Mutations in a minibinder against a TCA17-like protein

This site on a TCA17-like protein from Saccharomycetaceae poses a mixed chemical problem. A helix sets basic side chains beside valine, tyrosine and cysteine, while nearby loops present prolines, aliphatic side chains and polar groups. A binder has to cover the nonpolar surface without leaving buried charges or hydrogen-bonding groups unpaired. All structures and outcomes described here are computed, not measured.

Target sequence: MSLVPCFVSLIDELDKPILIYVPNETENELNDVLKYNVLSNISLDYFESPLITWTSLDTKPLLKSIFQLEGVSVFGMLIKQTGLKIVIGFAQNTLNGGDDELKEIDQIFESVRKIYVRVKCNPLIANGDEISTVESLERKFDELFTSTEVEL

Starting binder, 92 residues: MRRRRRRRRKIKLTDGEKEAVIRYLFRMARGDGKPVSREESREYAAIYEENRDYIKENLGKKMEKLIDKLADAESSEEIQKVLDEIYDLFDN

Structure prediction before any mutation:
Amino acid sequence: MSLVPCFVSLIDELDKPILIYVPNETENELNDVLKYNVLSNISLDYFESPLITWTSLDTKPLLKSIFQLEGVSVFGMLIKQTGLKIVIGFAQNTLNGGDDELKEIDQIFESVRKIYVRVKCNPLIANGDEISTVESLERKFDELFTSTEVEL
Amino acid sequence: MRRRRRRRRKIKLTDGEKEAVIRYLFRMARGDGKPVSREESREYAAIYEENRDYIKENLGKKMEKLIDKLADAESSEEIQKVLDEIYDLFDN
């Protein structure tokens, strides 16, 4: 997997941010992180759009390309059973338009969703408060997205 | 808050609590479950959280393994099989 998002945003059914994760955040400028927060907020209007079909006929979530803004292509997925919204941005210069690109993006969404299920539902993870949940998600996302070759 | 004072004495989940936990897990795992109202959704999640310590202390690593399987399930059939195993844990 060579495609790495510039941000991953998880948003609850009340449109409250759970987490905005930025891979390698220490390597990003503050203005970029603020931009990602704005992009995540803009995406909320699209989840309520009647013009976008978010689930298949059998209620499976569909991956959607939502918009492109300021060099970032933003994709979304709505898990209707829980109201969870997953918003992931990719720098446009990392997207090549190839046939396998949507498969890579879909695999990234699936990995994010699986991590969320694992963290939220595992009773052995200290999940009685939001801070512990966010910390666990950040660790799992670091394992998934950061360059880890020879990190010792 | 450590909760421990409210739920440490629980011996067994009620039938209603078992159902709520199963419905919560089904909804989290990409199942094709029937839609529920927002009120019911909050109720299931609250019941799961109220019983998290019981589940942790009495089902422990067996539950953790089944949650890992649940997260990795690729079909509704696989999800349902895992949920049946979890339900069986509640009676032991």

In the starting model, binder L25 and M28 in helix 1 meet target C121, and helix 2 lies against the target loop around P123. In helix 3, binder D68 and D72 pair with target R118, and binder E74 with target K114. Each candidate is made from, and compared with, the best design so far, called the baseline.

1. The first candidate carries A71Y and E74Y. Binder A71 in helix 3 rests against target V117 and R118, and E74, in the following loop, forms a salt bridge with target K114. The candidate is a far poorer predicted binder. Y71 meets target R113 and K114 instead, Y74 finds no lasting partner, and binder E64 loses its hydrogen bond to target N122. The ring at 71 may be too bulky for the alanine's place, although the mutations are not separated.

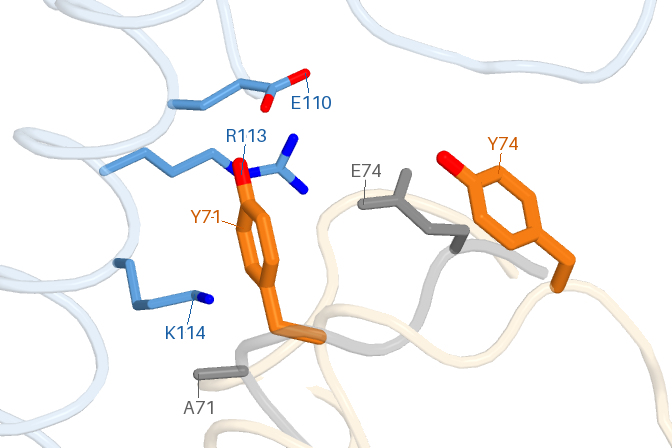
A71Y and E74Y near target E110, R113 and K114, with the old binder overlaid on the new pose, old side chains gray, new ones orange and target residues blue. Only one of the repeated predictions is pictured each time, with dashes for its possible hydrogen bonds; the text follows the consensus of the predictions, so the two can differ.

2. D32A changes a binder loop residue that grazes target D58, T59, K60 and Q81, and S41F changes a helix 2 serine with no persistent contact. This is a better predicted binder and becomes the baseline. F41 lies against target T82, while A32 only brushes T59. Added nonpolar contact, removal of a carboxylate near target D58, or both could account for the gain.

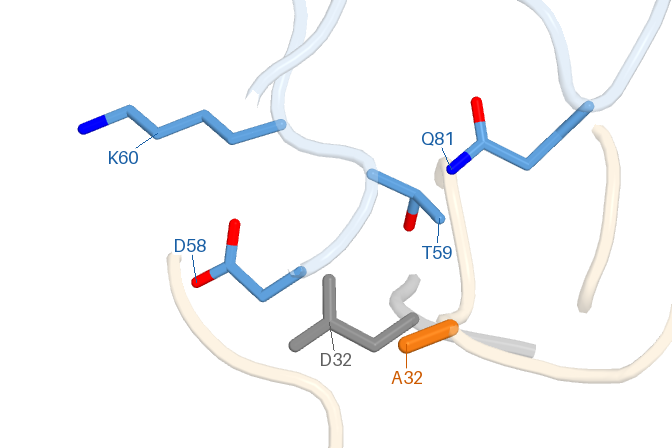
D32A beside target D58, T59, K60 and Q81.

3. G31P alters the loop after binder helix 1, where the glycine only just reaches target Q81. The result is a better predicted binder, so the baseline now carries G31P, D32A and S41F. P31 nestles against target P61, I79 and R113. Binder R27 gains a hydrogen bond to target Q81, and binder M28 and A32 reach target T82 and K60, respectively. Proline probably both fills space and stiffens the loop in a useful shape.

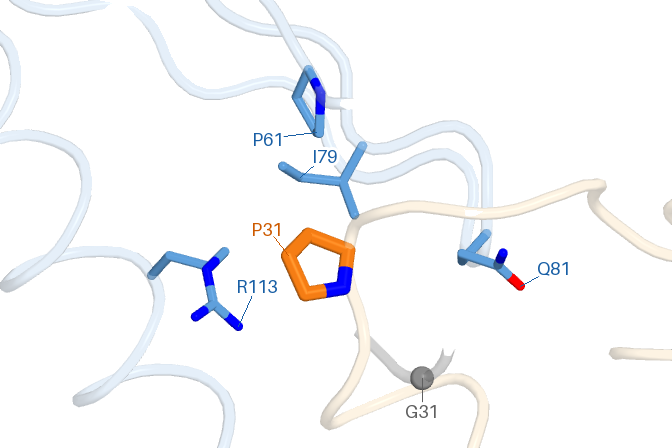
G31P among target P61, I79, Q81 and R113, with the old binder overlaid on the new pose.

4. M28L is paired with R38Q. Binder M28 contacts target T82, Y116, K120 and C121, whereas R38 in helix 2 skims target E13 and L14. Together they give a much poorer predicted binder. L28 no longer reaches Y116, Q38 settles against E13, and the backbone hydrogen bond between binder G33 and target T59 disappears. Branched leucine may lack methionine's reach, but R38Q could also contribute.

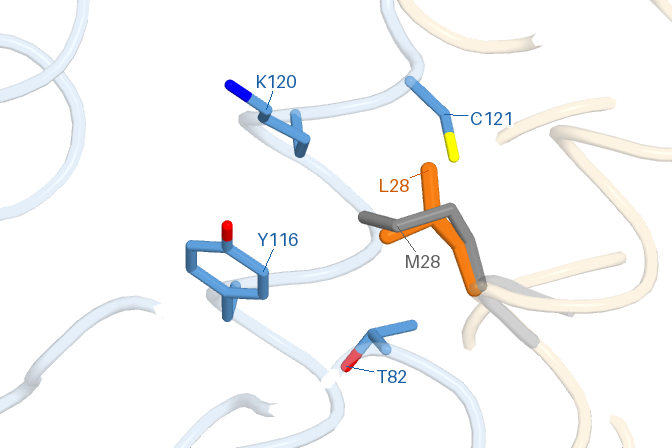
M28L with target T82, Y116, K120 and C121.

5. Y24S and E74D shorten two binder side chains: Y24 in helix 1, in light contact with target K120 and C121, and E74, the partner of target K114. A far poorer predicted binder results. S24 has no stable contact, and D74 keeps the salt bridge but sits near the like charge of target E110. Binder R27 and A32 lose their hydrogen bonds to target Q81. Either the missing tyrosine or charge repulsion might be responsible.

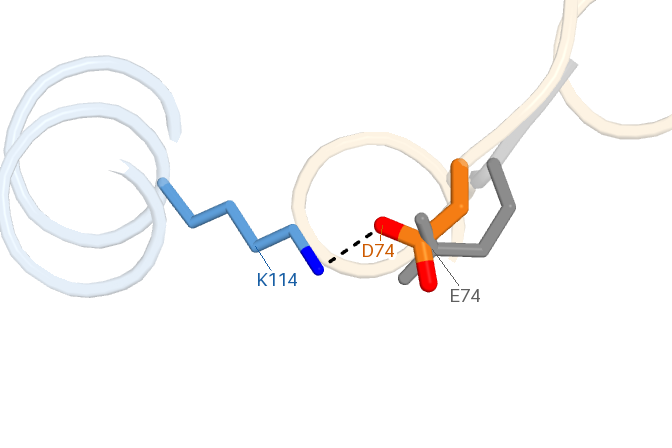
E74D beside target K114.

6. Y24F removes a hydroxyl near target K120 and C121, and A71S adds one where the binder meets target V117 and R118. The candidate is a much poorer predicted binder than the baseline. F24 keeps the same faint contacts, while S71 only grazes the target helix. Serine may suit this nonpolar spot badly, although a role for the tyrosine hydroxyl cannot be excluded.

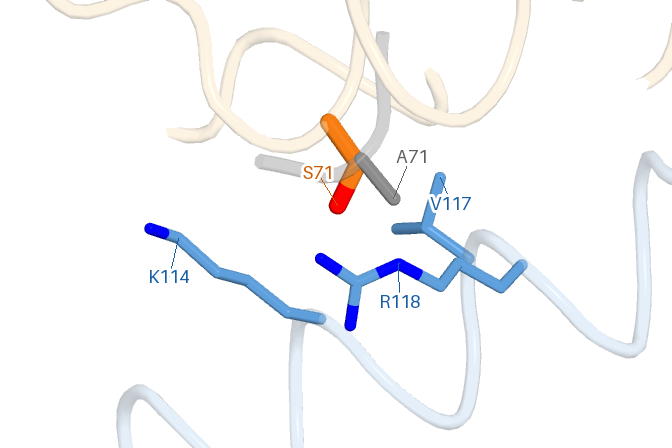
A71S with target K114, V117 and R118.

7. M28E and R52H come together. Binder M28 spans target T82, Y116, K120 and C121, and R52 in helix 2 hydrogen-bonds to the backbone of target K120 and N122 while touching P123. This candidate is a poorer predicted binder. The pose shifts, with E28 bonding to the backbone of target Q81, and H52 to that of target P123, A126 and N127. A carboxylate is probably ill suited to methionine's largely nonpolar niche, and histidine may be too short to stand in for arginine.

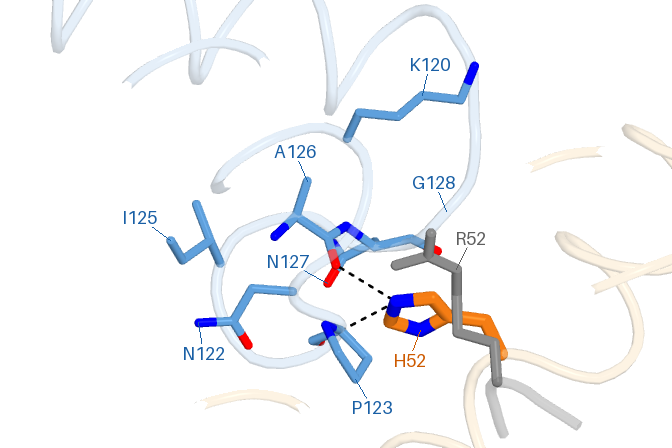
R52H along target K120, N122, P123 and I125 to G128.

8. P35F replaces a binder loop proline that leans on target K80. The candidate is a comparable predicted binder, and the baseline is kept. F35 touches target T59, K80 and Q81, but binder A32 and G33 lose backbone hydrogen bonds to Q81 and T59, respectively. The gains and losses appear to cancel.

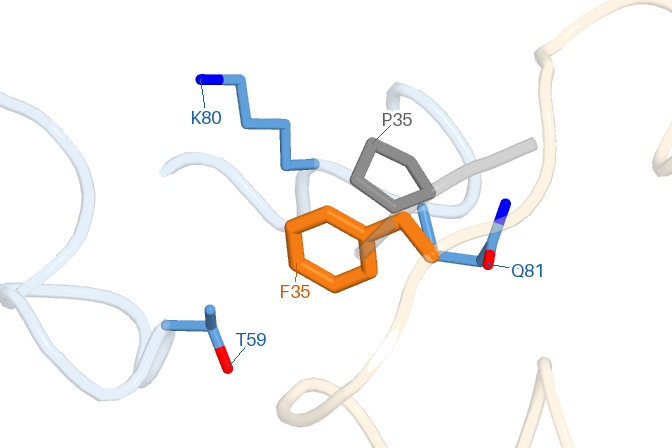
P35F with target T59, K80 and Q81.

9. Y24V changes the binder tyrosine bordering target K120 and C121, and D72M replaces a helix 3 aspartate paired with target R118. The outcome is a far poorer predicted binder. No reliable pose emerges, so new contacts cannot be assigned. Removing a charged partner of R118 is one plausible cause, and placing β-branched valine in a helix is another.

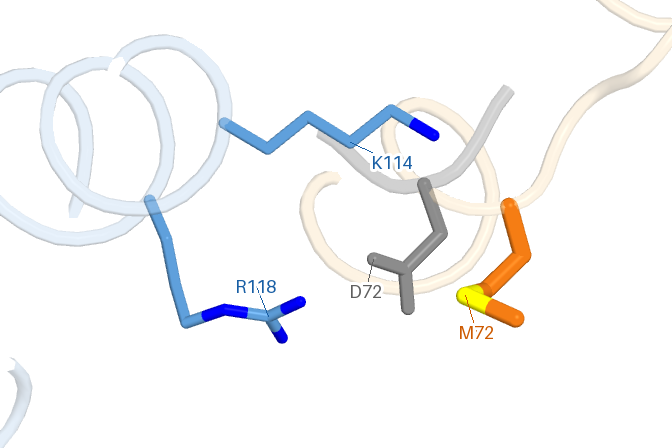
D72M near target K114 and R118, with the candidate overlaid on the baseline pose.

10. R52E reverses the charge of the binder residue bonded to the backbone of target K120 and N122, while I67T alters a helix 3 contact with target R118 and C121. The pair makes a poorer predicted binder. E52 bonds to the backbone of target N127 instead, and T67 retains only C121. Glutamate cannot donate hydrogen bonds to carbonyls as arginine does, and threonine offers less nonpolar surface, so both may contribute.

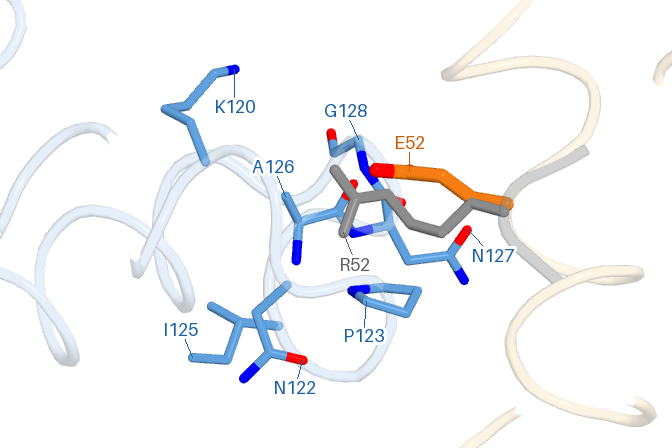
R52E along target K120, N122, P123 and I125 to G128.

11. G33E adds a side chain to a binder loop glycine whose backbone hydrogen-bonds to target T59 and Q81. It yields a poorer predicted binder. E33 holds no lasting contact, binder P31 leaves target P61, and binder R27 loses its bond to Q81. The loop probably needs glycine's small size or backbone freedom to lie against the target.

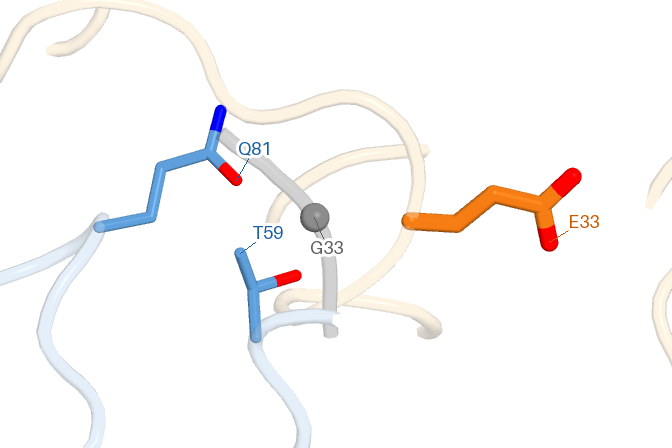
G33E near target T59 and Q81.

12. K34L and G60W affect two binder loops, where K34 lightly contacts target T59 and Q81, and G60 brushes target L124. This is a much poorer predicted binder. L34 stays peripheral, while W60 presses against target C121, N122 and P123. Binder R52 and G33 lose their bonds to the backbone of target K120 and T59, respectively. The indole may win its contacts by disturbing existing ones, though its effect is not isolated.

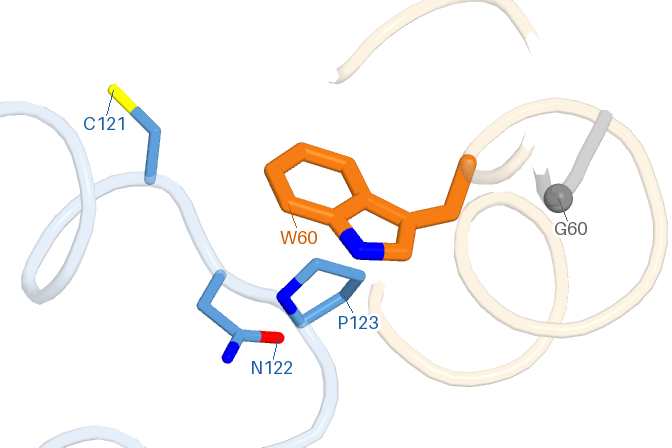
G60W with target C121, N122 and P123, with the old binder overlaid on the new pose.

13. Y24R puts a positive charge at the binder position bordering target K120 and C121, and F41Y adds a hydroxyl to the ring resting on target T82. The combination is a far poorer predicted binder. Its placement is too uncertain for contacts to explain the result. Every replacement of Y24 so far accompanies a large decline, which suggests a structural role, but each comes with a second mutation.

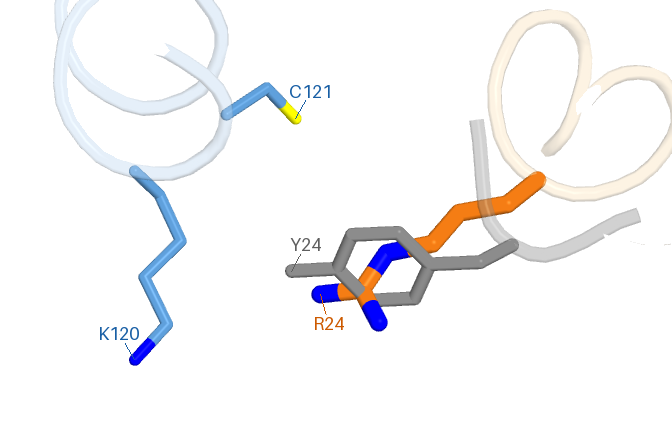
Y24R near target K120 and C121, with the candidate overlaid on the baseline pose.

14. G33H and A71M enlarge the binder glycine bonded to target T59 and Q81 and the alanine facing target V117 and R118. The candidate is a poorer predicted binder. M71 keeps both neighbours and adds target K114, but H33 has no stable contact, and binder R27 and A32 lose their bonds to Q81. The resemblance to G33E suggests that losing glycine explains at least part of the decline.

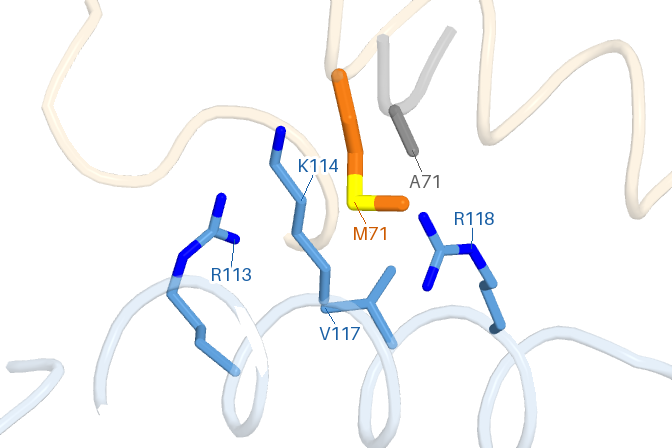
A71M with target R113, K114, V117 and R118, with the old binder overlaid on the new pose.

15. E74P replaces the binder loop glutamate that pairs with target K114. The candidate is an about equally good predicted binder and is not carried forward. P74 makes no persistent contact, so this salt bridge appears dispensable, perhaps because water competes for it. Its loss alone is therefore unlikely to explain candidate 1.

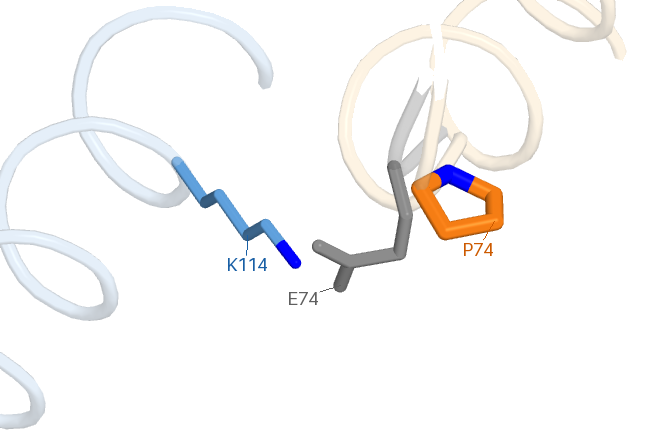
E74P beside target K114.

The best design is candidate 3, which carries G31P, D32A and S41F. It is a far better predicted binder than the starting design, and its interface is modelled with confidence.

Final sequence: MRRRRRRRRKIKLTDGEKEAVIRYLFRMARPAGKPVSREEFREYAAIYEENRDYIKENLGKKMEKLIDKLADAESSEEIQKVLDEIYDLFDN

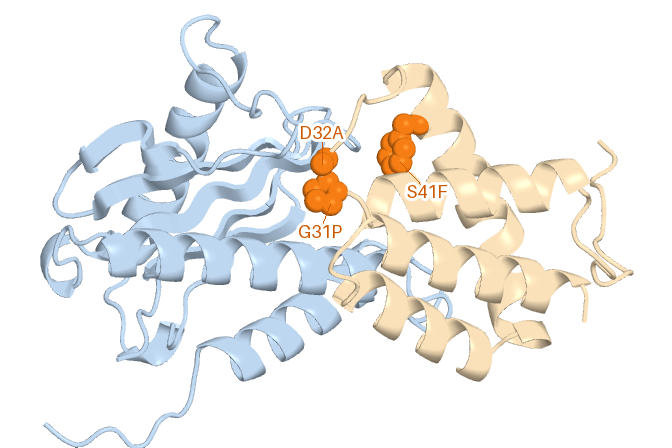
The final complex, with the target pale blue, the binder pale orange and side chains that differ from the start as orange spheres.

The predictions favor a binder loop fitted closely to target T59, P61, I79 and Q81. Single mutations support proline at binder position 31 for nonpolar contact and glycine at 33 for backbone hydrogen bonding. Alanine at 32 and phenylalanine at 41 are supported as a pair.

Elsewhere the evidence comes from modelled contacts and paired mutations. It favors a long, flexible nonpolar side chain at binder 28 against target Y116 and C121, arginine at 52 for the target backbone, isoleucine at 67, alanine at 71, and acids at 68 and 72 facing target R118. Binder Y24 seems worth keeping despite its faint contacts, whereas position 74 need not be charged. The predictions disfavor replacing G33 and, less certainly, acids at 28 or 52, tyrosine or serine at 71, and tryptophan at 60. Extra contacts that displace the loop's backbone hydrogen bonds bring no predicted gain.